The starting design is a 118-residue nanobody directed at a nucleotidyltransferase domain-containing protein from Synechococcus. All structures and binding effects described here come from computation, and none has been measured.

Target sequence: MSQDIAYKKSNKITPWAVTEAKIAQVLERLLLDGSSAKIIIFGSAVRGELQFANDLDLMVIEKNISNRYQEIIRLRKLLSDVLIPIDLVVTTEESFSERSLIPGTIEYQAALQGRVLYEAS

Starting nanobody sequence: QVQLQESGGGLVQAGGSLRLSCAASAALSSGALLGWYRQAPGKERAAAAAALNGGPGRAADSVKGRFTISRDNAKNTVYLQMNSLKPEDTAVYYCAAFEISGGFKVYWGQGTQVTVSS

Predicted starting complex, target first:
Amino acid sequence: MSQDIAYKKSNKITPWAVTEAKIAQVLERLLLDGSSAKIIIFGSAVRGELQFANDLDLMVIEKNISNRYQEIIRLRKLLSDVLIPIDLVVTTEESFSERSLIPGTIEYQAALQGRVLYEAS
Amino acid sequence: QVQLQESGGGLVQAGGSLRLSCAASAALSSGALLGWYRQAPGKERAAAAAALNGGPGRAADSVKGRFTISRDNAKNTVYLQMNSLKPEDTAVYYCAAFEISGGFKVYWGQGTQVTVSS
């Protein structure tokens, strides 16, 4: 009885849990925006079951960025109505190509264990 | 393995309309993102419209108000209604499906040519 109740509680999905539907919403917004050359998810959402991840590690790679800080703000606003915590990293194709070869960088982590959701041909 | 086939492209005068169809060879999951992409000569492929299963269709800003995406899940078919066409809409139009479940798969169609003459 009590063990069954604990099991049910441990399997509850919170309103902010990472789900396939929410990842599809993120992808929809980024694709229609058109600025992304490559989109990668990584971290705990890739290593485990999506519905139990507490956030989404998201890398957006663009061809050119005039101001990285302002682009982060713009993209956070674009994604603001998707109900999940997003750890957003924004970088360029050039920076990604260089830094993804350097152990210890976030780009290396994304390249090594991430999943590519989209890549422009 | 899902195959996507576009149809409905062709030559149309500016101000005209076309309706594109994309038939999928099998039903896609309820979480799939379906969309229309276009590639003009010398440009990169860009999204024109997309729809989530059960959700409203959305269009890119460049075609908002002119292009409408819709789905017929019973026929495994996605449509793109293109109105008020302009010469800059000339492109190859591709259907795509993004399956999020089961390992993040992407399916692309072969493309259909749309040419808008002045």

Residues are numbered sequentially along each chain, without an antibody numbering scheme. The binder lies across a target helix and a neighboring strand. Binder residues Leu33 (CDR1), Ala50, Leu52 and Arg58 (CDR2), Phe98 and Ile100 (CDR3), and Tyr37 and Ala47 (framework) cover the helix from Glu20 to Leu32. CDR3 also reaches the strand at target Arg115, Leu117 and Tyr118. Salt bridges join binder Arg58 to target Glu28 and binder Glu44 to target Lys63. Each variant is made from, and compared with, the incumbent, the best design up to that point.

## Variant 1: L33N and I100F

L33N with I100F is flagged for a large predicted loss of affinity. In the incumbent, Leu33 rests against target Leu27 and Glu28, and Ile100 against target Glu20, Ile23 and Ala24. With a polar amide and a bulky ring in their places, the binder cannot be reliably positioned. Either mutation could be responsible, and neither is kept.

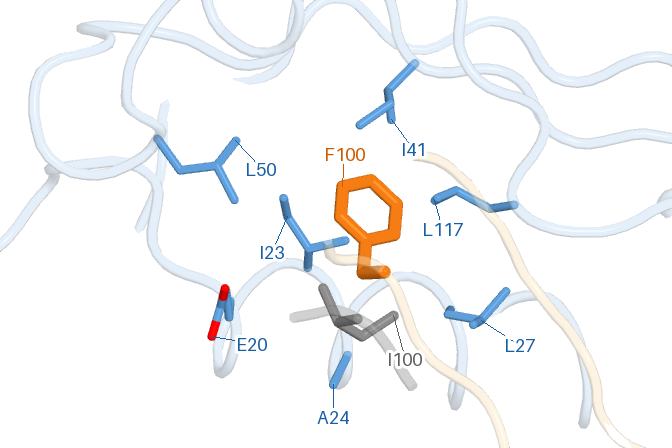
I100F near target Glu20, Ile23, Ala24 and Leu27, with the variant overlaid on the earlier pose (old side chain gray, new one orange, target residues blue). Throughout, dashed lines are the polar contacts of just the one model drawn; the text goes by what most predictions agree on, which may be fewer bonds.

## Variant 2: V106T

Modeling suggests that the binder gains affinity upon V106T. This CDR3 mutation swaps a methyl for a hydroxyl, and both residues only graze target Leu117. Elsewhere, binder Ala47 loses contact with target Leu31, so the contacts do not explain the gain. The variant becomes the incumbent.

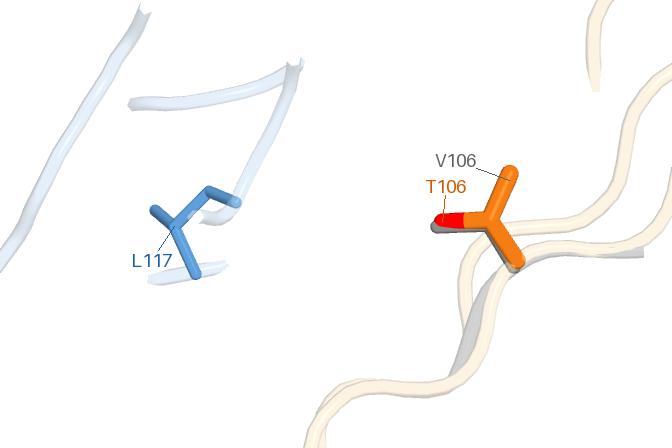
V106T beside target Leu117.

## Variant 3: L33T

For this binder, L33T is predicted to hinder binding severely, and it is discarded. The contacts of Leu33 with target Leu27 and Glu28 give way to an uncertain binding mode. Threonine, shorter and more polar, probably cannot reproduce leucine's fit against the helix.

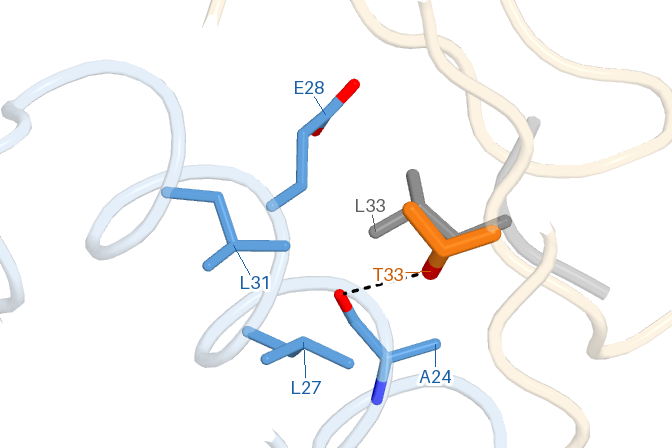
L33T with target Ala24, Leu27, Glu28 and Leu31.

## Variant 4: I100K

I100K draws a flag for a large predicted drop in affinity and is not retained. No dependable model of the complex emerges. Although lysine could in principle pair with target Glu20, Ile100 also covers target Ile23 and Ala24, and this nonpolar patch likely tolerates a charge poorly.

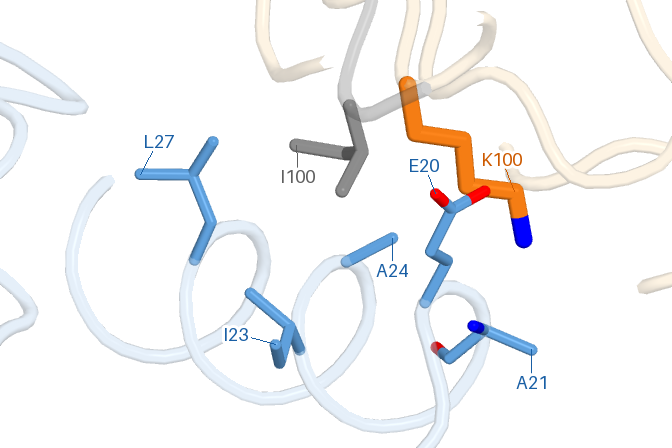
I100K among target Glu20, Ala21, Ile23, Ala24 and Leu27.

## Variant 5: F98I

Upon F98I, modeling suggests a large gain in affinity. Binder Phe98 sits against target Leu27, Leu31 and Tyr118, whereas Ile98 only brushes Leu27, Leu31 and Leu117. Meanwhile, framework Arg45 gains hydrogen bonds involving backbone atoms with target Tyr118, Glu119 and Ala120. The compact, β-branched isoleucine may let the framework settle against the end of the target strand. F98I joins V106T in the incumbent.

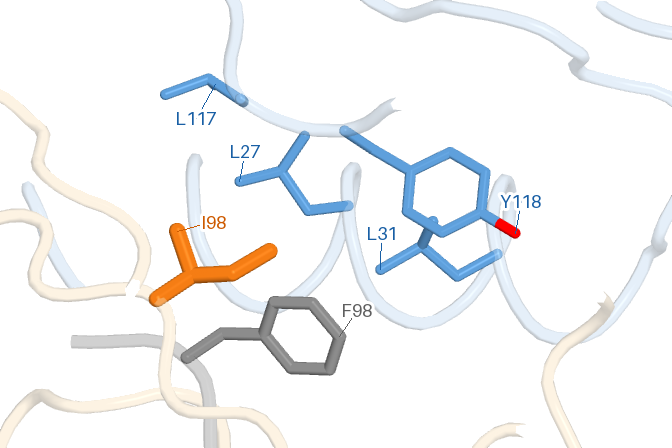
F98I with target Leu27, Leu31, Leu117 and Tyr118.

## Variant 6: I98L and I100T

I98L with I100T is expected to hinder binding greatly. Binder Leu98 sits more firmly on target Leu27 than Ile98 does, but Thr100 keeps only target Glu20, giving up Ile23 and Ala24. Binder Arg45 loses its hydrogen bond to the target Glu119 backbone, and binder Phe104 leaves target Val46. Reduced nonpolar cover of the helix may contribute, but this variant cannot separate the mutations. Both are dropped.

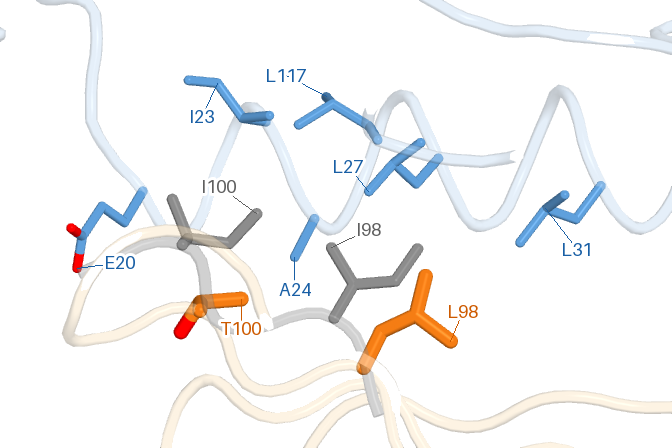
I98L and I100T near target Glu20, Ile23, Ala24, Leu27, Leu31 and Leu117.

## Variant 7: L33F

The flag on L33F is a steep predicted loss of affinity, and Leu33 stays. Where leucine lies against target Leu27 and Glu28, phenylalanine yields no trustworthy placement of the binder. Since smaller threonine also fares badly, the site appears to select for size and shape as well as hydrophobicity.

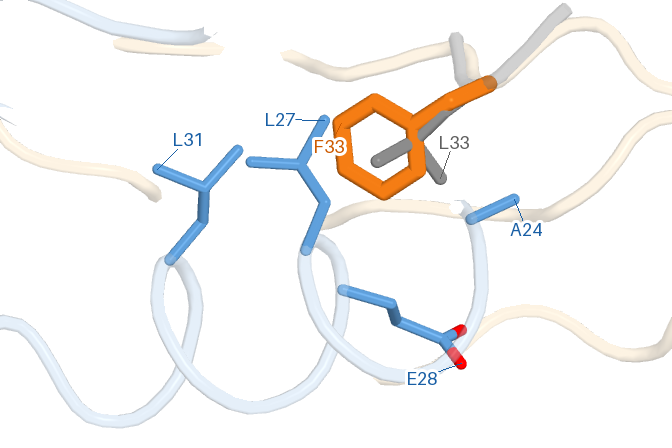
L33F with target Ala24, Leu27, Glu28 and Leu31.

## Variant 8: G31F and G102P

Modeling indicates that G31F with G102P raises affinity. Binder Gly31 skims target Ala24, but Phe31 makes no persistent target contact, nor does CDR3 position 102 before or after. Binder Ala32, Glu44 and Ile98 gain packing against target Glu20, Lys63 and Leu27, respectively, while binder Phe104 loses target Ile23, Ile41 and Leu117. Replacing flexible glycines may reshape or stiffen the loops, though neither mutation can be credited alone. Both enter the incumbent.

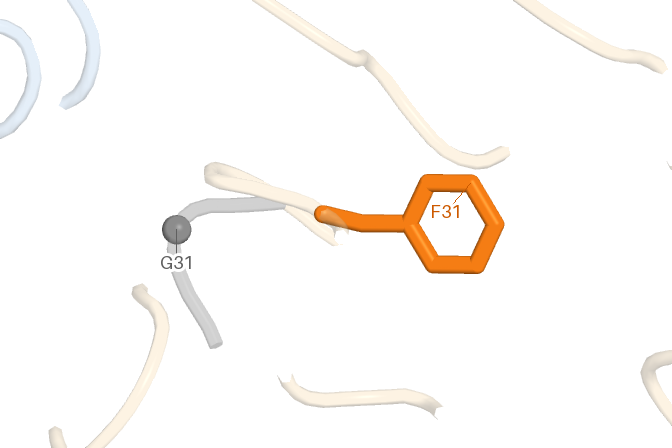
G31F, with the old binder overlaid on the new pose and no target residue near enough to be drawn.

## Variant 9: R58N and F104Q

For this binder, R58N with F104Q is predicted to hinder binding sharply. Asn58 escapes arginine's proximity to the like-charged target Arg29, but reduces the salt bridge with target Glu28 to a hydrogen bond and loses target Leu32. Binder position 104 moves from target Val46 and Arg115 to Leu117. New backbone hydrogen bonds from binder Ile100 and Ser101 apparently do not compensate for these and other losses. The pair is set aside.

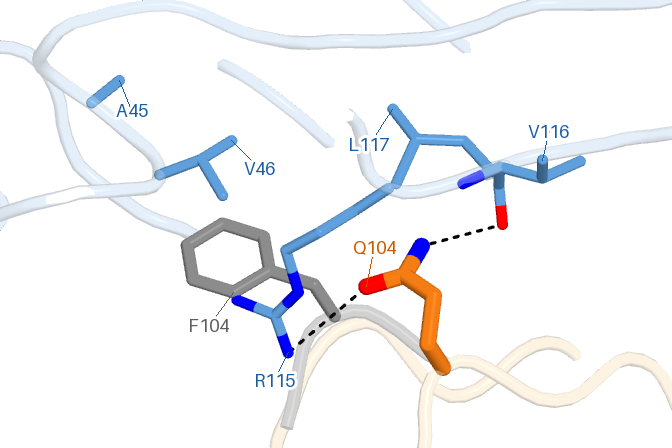
F104Q near target Ala45, Val46, Arg115, Val116 and Leu117.

## Variant 10: F104I and T106D

F104I with T106D is flagged for a major predicted loss, leaving the incumbent unchanged. There, Phe104 lies against target Val46 and Arg115, and Thr106 now hydrogen-bonds to the target Leu117 backbone. The variant's orientation is unresolved. Aspartate cannot donate a hydrogen bond as threonine can, and isoleucine offers less surface than a ring, so either could matter.

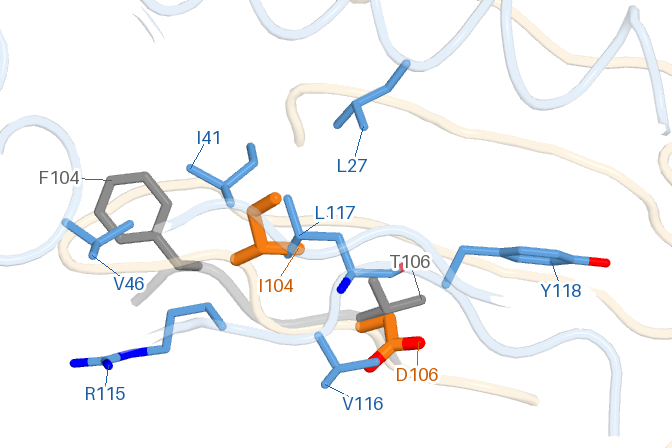
F104I and T106D, with the variant overlaid on the earlier pose, near target Val46, Arg115, Val116, Leu117 and Tyr118.

## Variant 11: I100V

Modeling suggests that the binder roughly retains its affinity upon I100V. Valine keeps target Glu20 and Ile23 but no longer reaches Ala24 or Leu27. Binder Phe104 picks up target Ala45, and binder Glu44 loses packing against target Lys63. A branched, nonpolar residue seems sufficient here even when shortened. With no clear advantage, the mutation is not adopted.

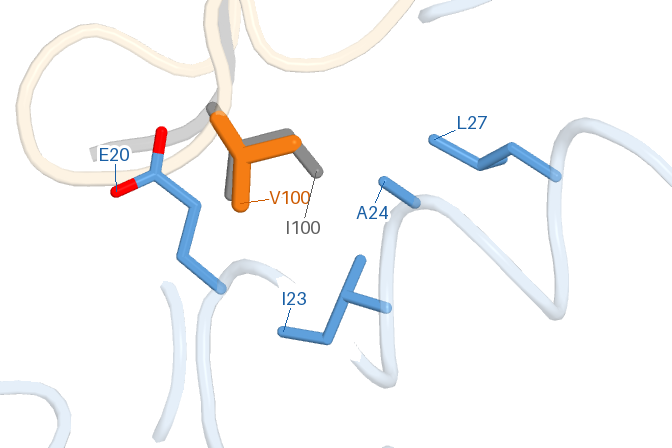
I100V with target Glu20, Ile23, Ala24 and Leu27.

## Variant 12: A59V

A59V is predicted to be about binding-neutral and is not carried forward. Alanine and valine alike make only marginal contact with target Leu32, and binder Glu44 again loses packing against target Lys63. This CDR2 position probably lies too near the rim for the extra bulk to matter.

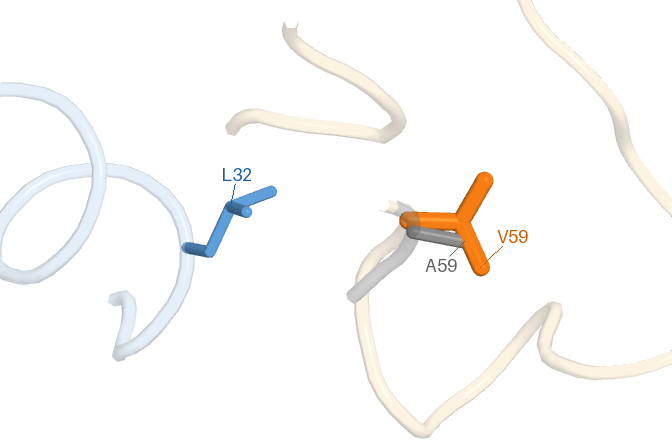
A59V beside target Leu32.

## Variant 13: I98L

The flag on I98L alone is a predicted loss of affinity, so Ile98 remains. Isoleucine now rests on target Leu27, whereas leucine only grazes Leu27 and Leu117. Binder Ala32 loses target Glu20, although binder Phe104 gains target Ile41, Ala45 and Leu117. Because the two residues are isomers, branching likely matters, perhaps through how CDR3 is seated.

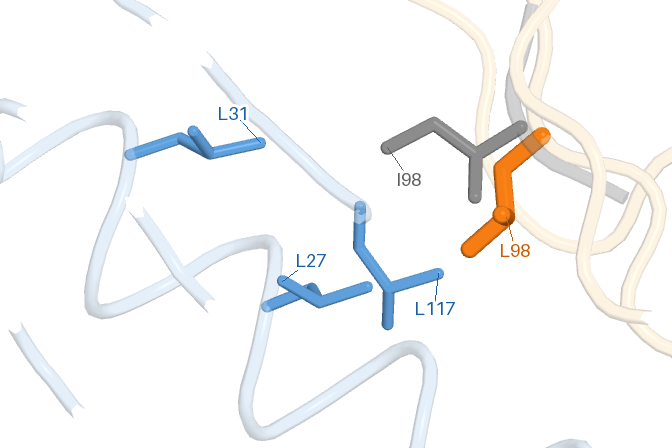
I98L with target Leu27, Leu31 and Leu117.

## Variant 14: L52H and F104V

With L52H and F104V, modeling points to a large loss of affinity. Binder His52 preserves leucine's contacts with target Ala24, Gln25 and Glu28 and adds hydrogen bonding to Glu28, while binder Arg58 gains a salt bridge to target Asp81. However, binder position 104 trades target Val46 for Leu117, and framework Tyr37 loses target Leu31 and Tyr118. The polar gains seem not to repay the lost packing, and neither mutation is kept.

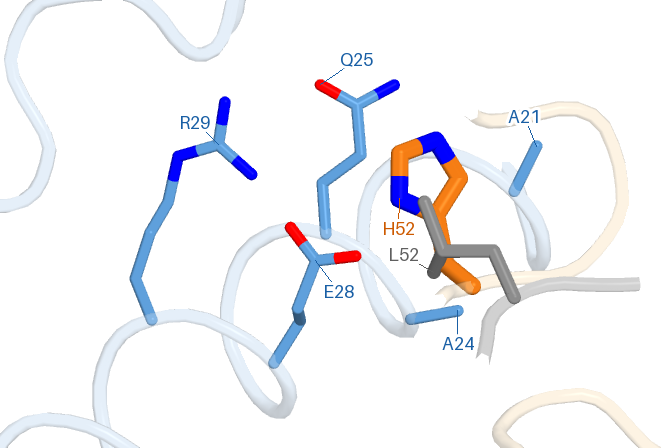
L52H near target Ala21, Ala24, Gln25, Glu28 and Arg29.

## Variant 15: L33Y and A51G

L33Y with A51G is computed to hinder binding heavily, and both are rejected. Binder Tyr33 keeps target Glu28 but shifts from Leu27 to Leu31, while Gly51 loses alanine's light contact with Glu28. Binder Tyr37 loses target Leu31, and binder Arg45 loses its main-chain hydrogen bond with target Ala120. The ring may displace the framework, consistent with L33F, although the glycine could also contribute.

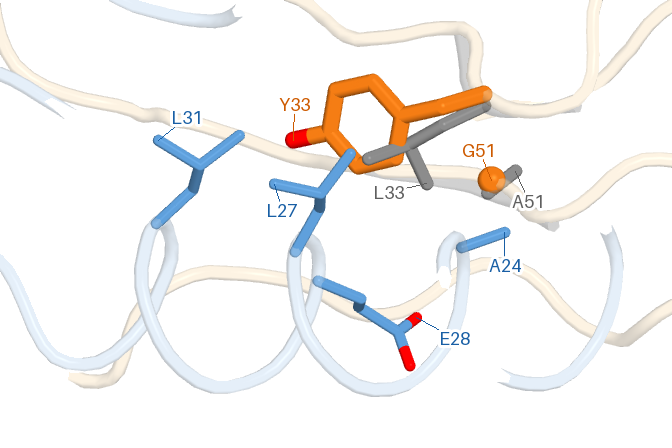
L33Y and A51G with target Ala24, Leu27, Glu28 and Leu31.

## Variant 16: S101L

S101L is flagged as leaving predicted affinity about the same. Leucine lies against target Glu20 and Leu50, which serine only skims, and binder Phe104 gains target Ala45. The contacts do not explain why this added packing brings no clear benefit. The incumbent stands.

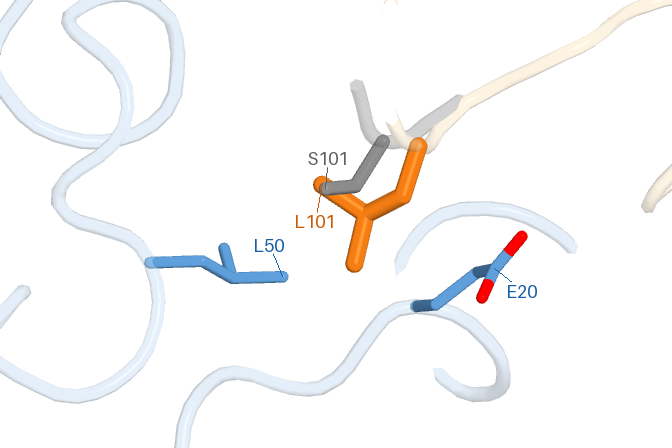
S101L with target Glu20 and Leu50.

## The final design and the target's preferences

The best design overall is variant 8, carrying G31F, F98I, G102P and V106T. Its interface is modeled with confidence, and it is predicted to bind far better than the starting design.

Final sequence: QVQLQESGGGLVQAGGSLRLSCAASAALSSFALLGWYRQAPGKERAAAAAALNGGPGRAADSVKGRFTISRDNAKNTVYLQMNSLKPEDTAVYYCAAIEISPGFKTYWGQGTQVTVSS

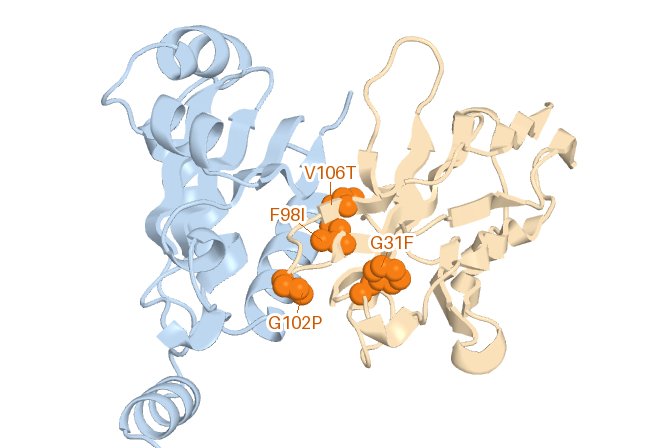
The final complex, with the target pale blue, the binder pale orange and side chains that differ from the start as orange spheres.

The predictions favor closely fitted aliphatic side chains over the target helix: leucine at binder position 33, isoleucine at 98, and isoleucine or valine at 100. Along the target strand, they favor Thr106 and framework Arg45 hydrogen-bonding to the backbone, with binder Tyr37 and Trp108 against target Tyr118. Binder Phe31 and Pro102 are favored as a pair. Binder Leu52, Arg58 (salt-bridged to target Glu28) and Phe104 (on target Val46 and Arg115) appear worth keeping, although each is only ever replaced alongside another mutation.

The predictions disfavor small polar or aromatic residues at binder position 33, phenylalanine or leucine at 98, and lysine at 100. Extra nonpolar bulk at 59 or 101 offers no clear predicted return, and new polar contacts do not rescue variants that lose packing on the helix.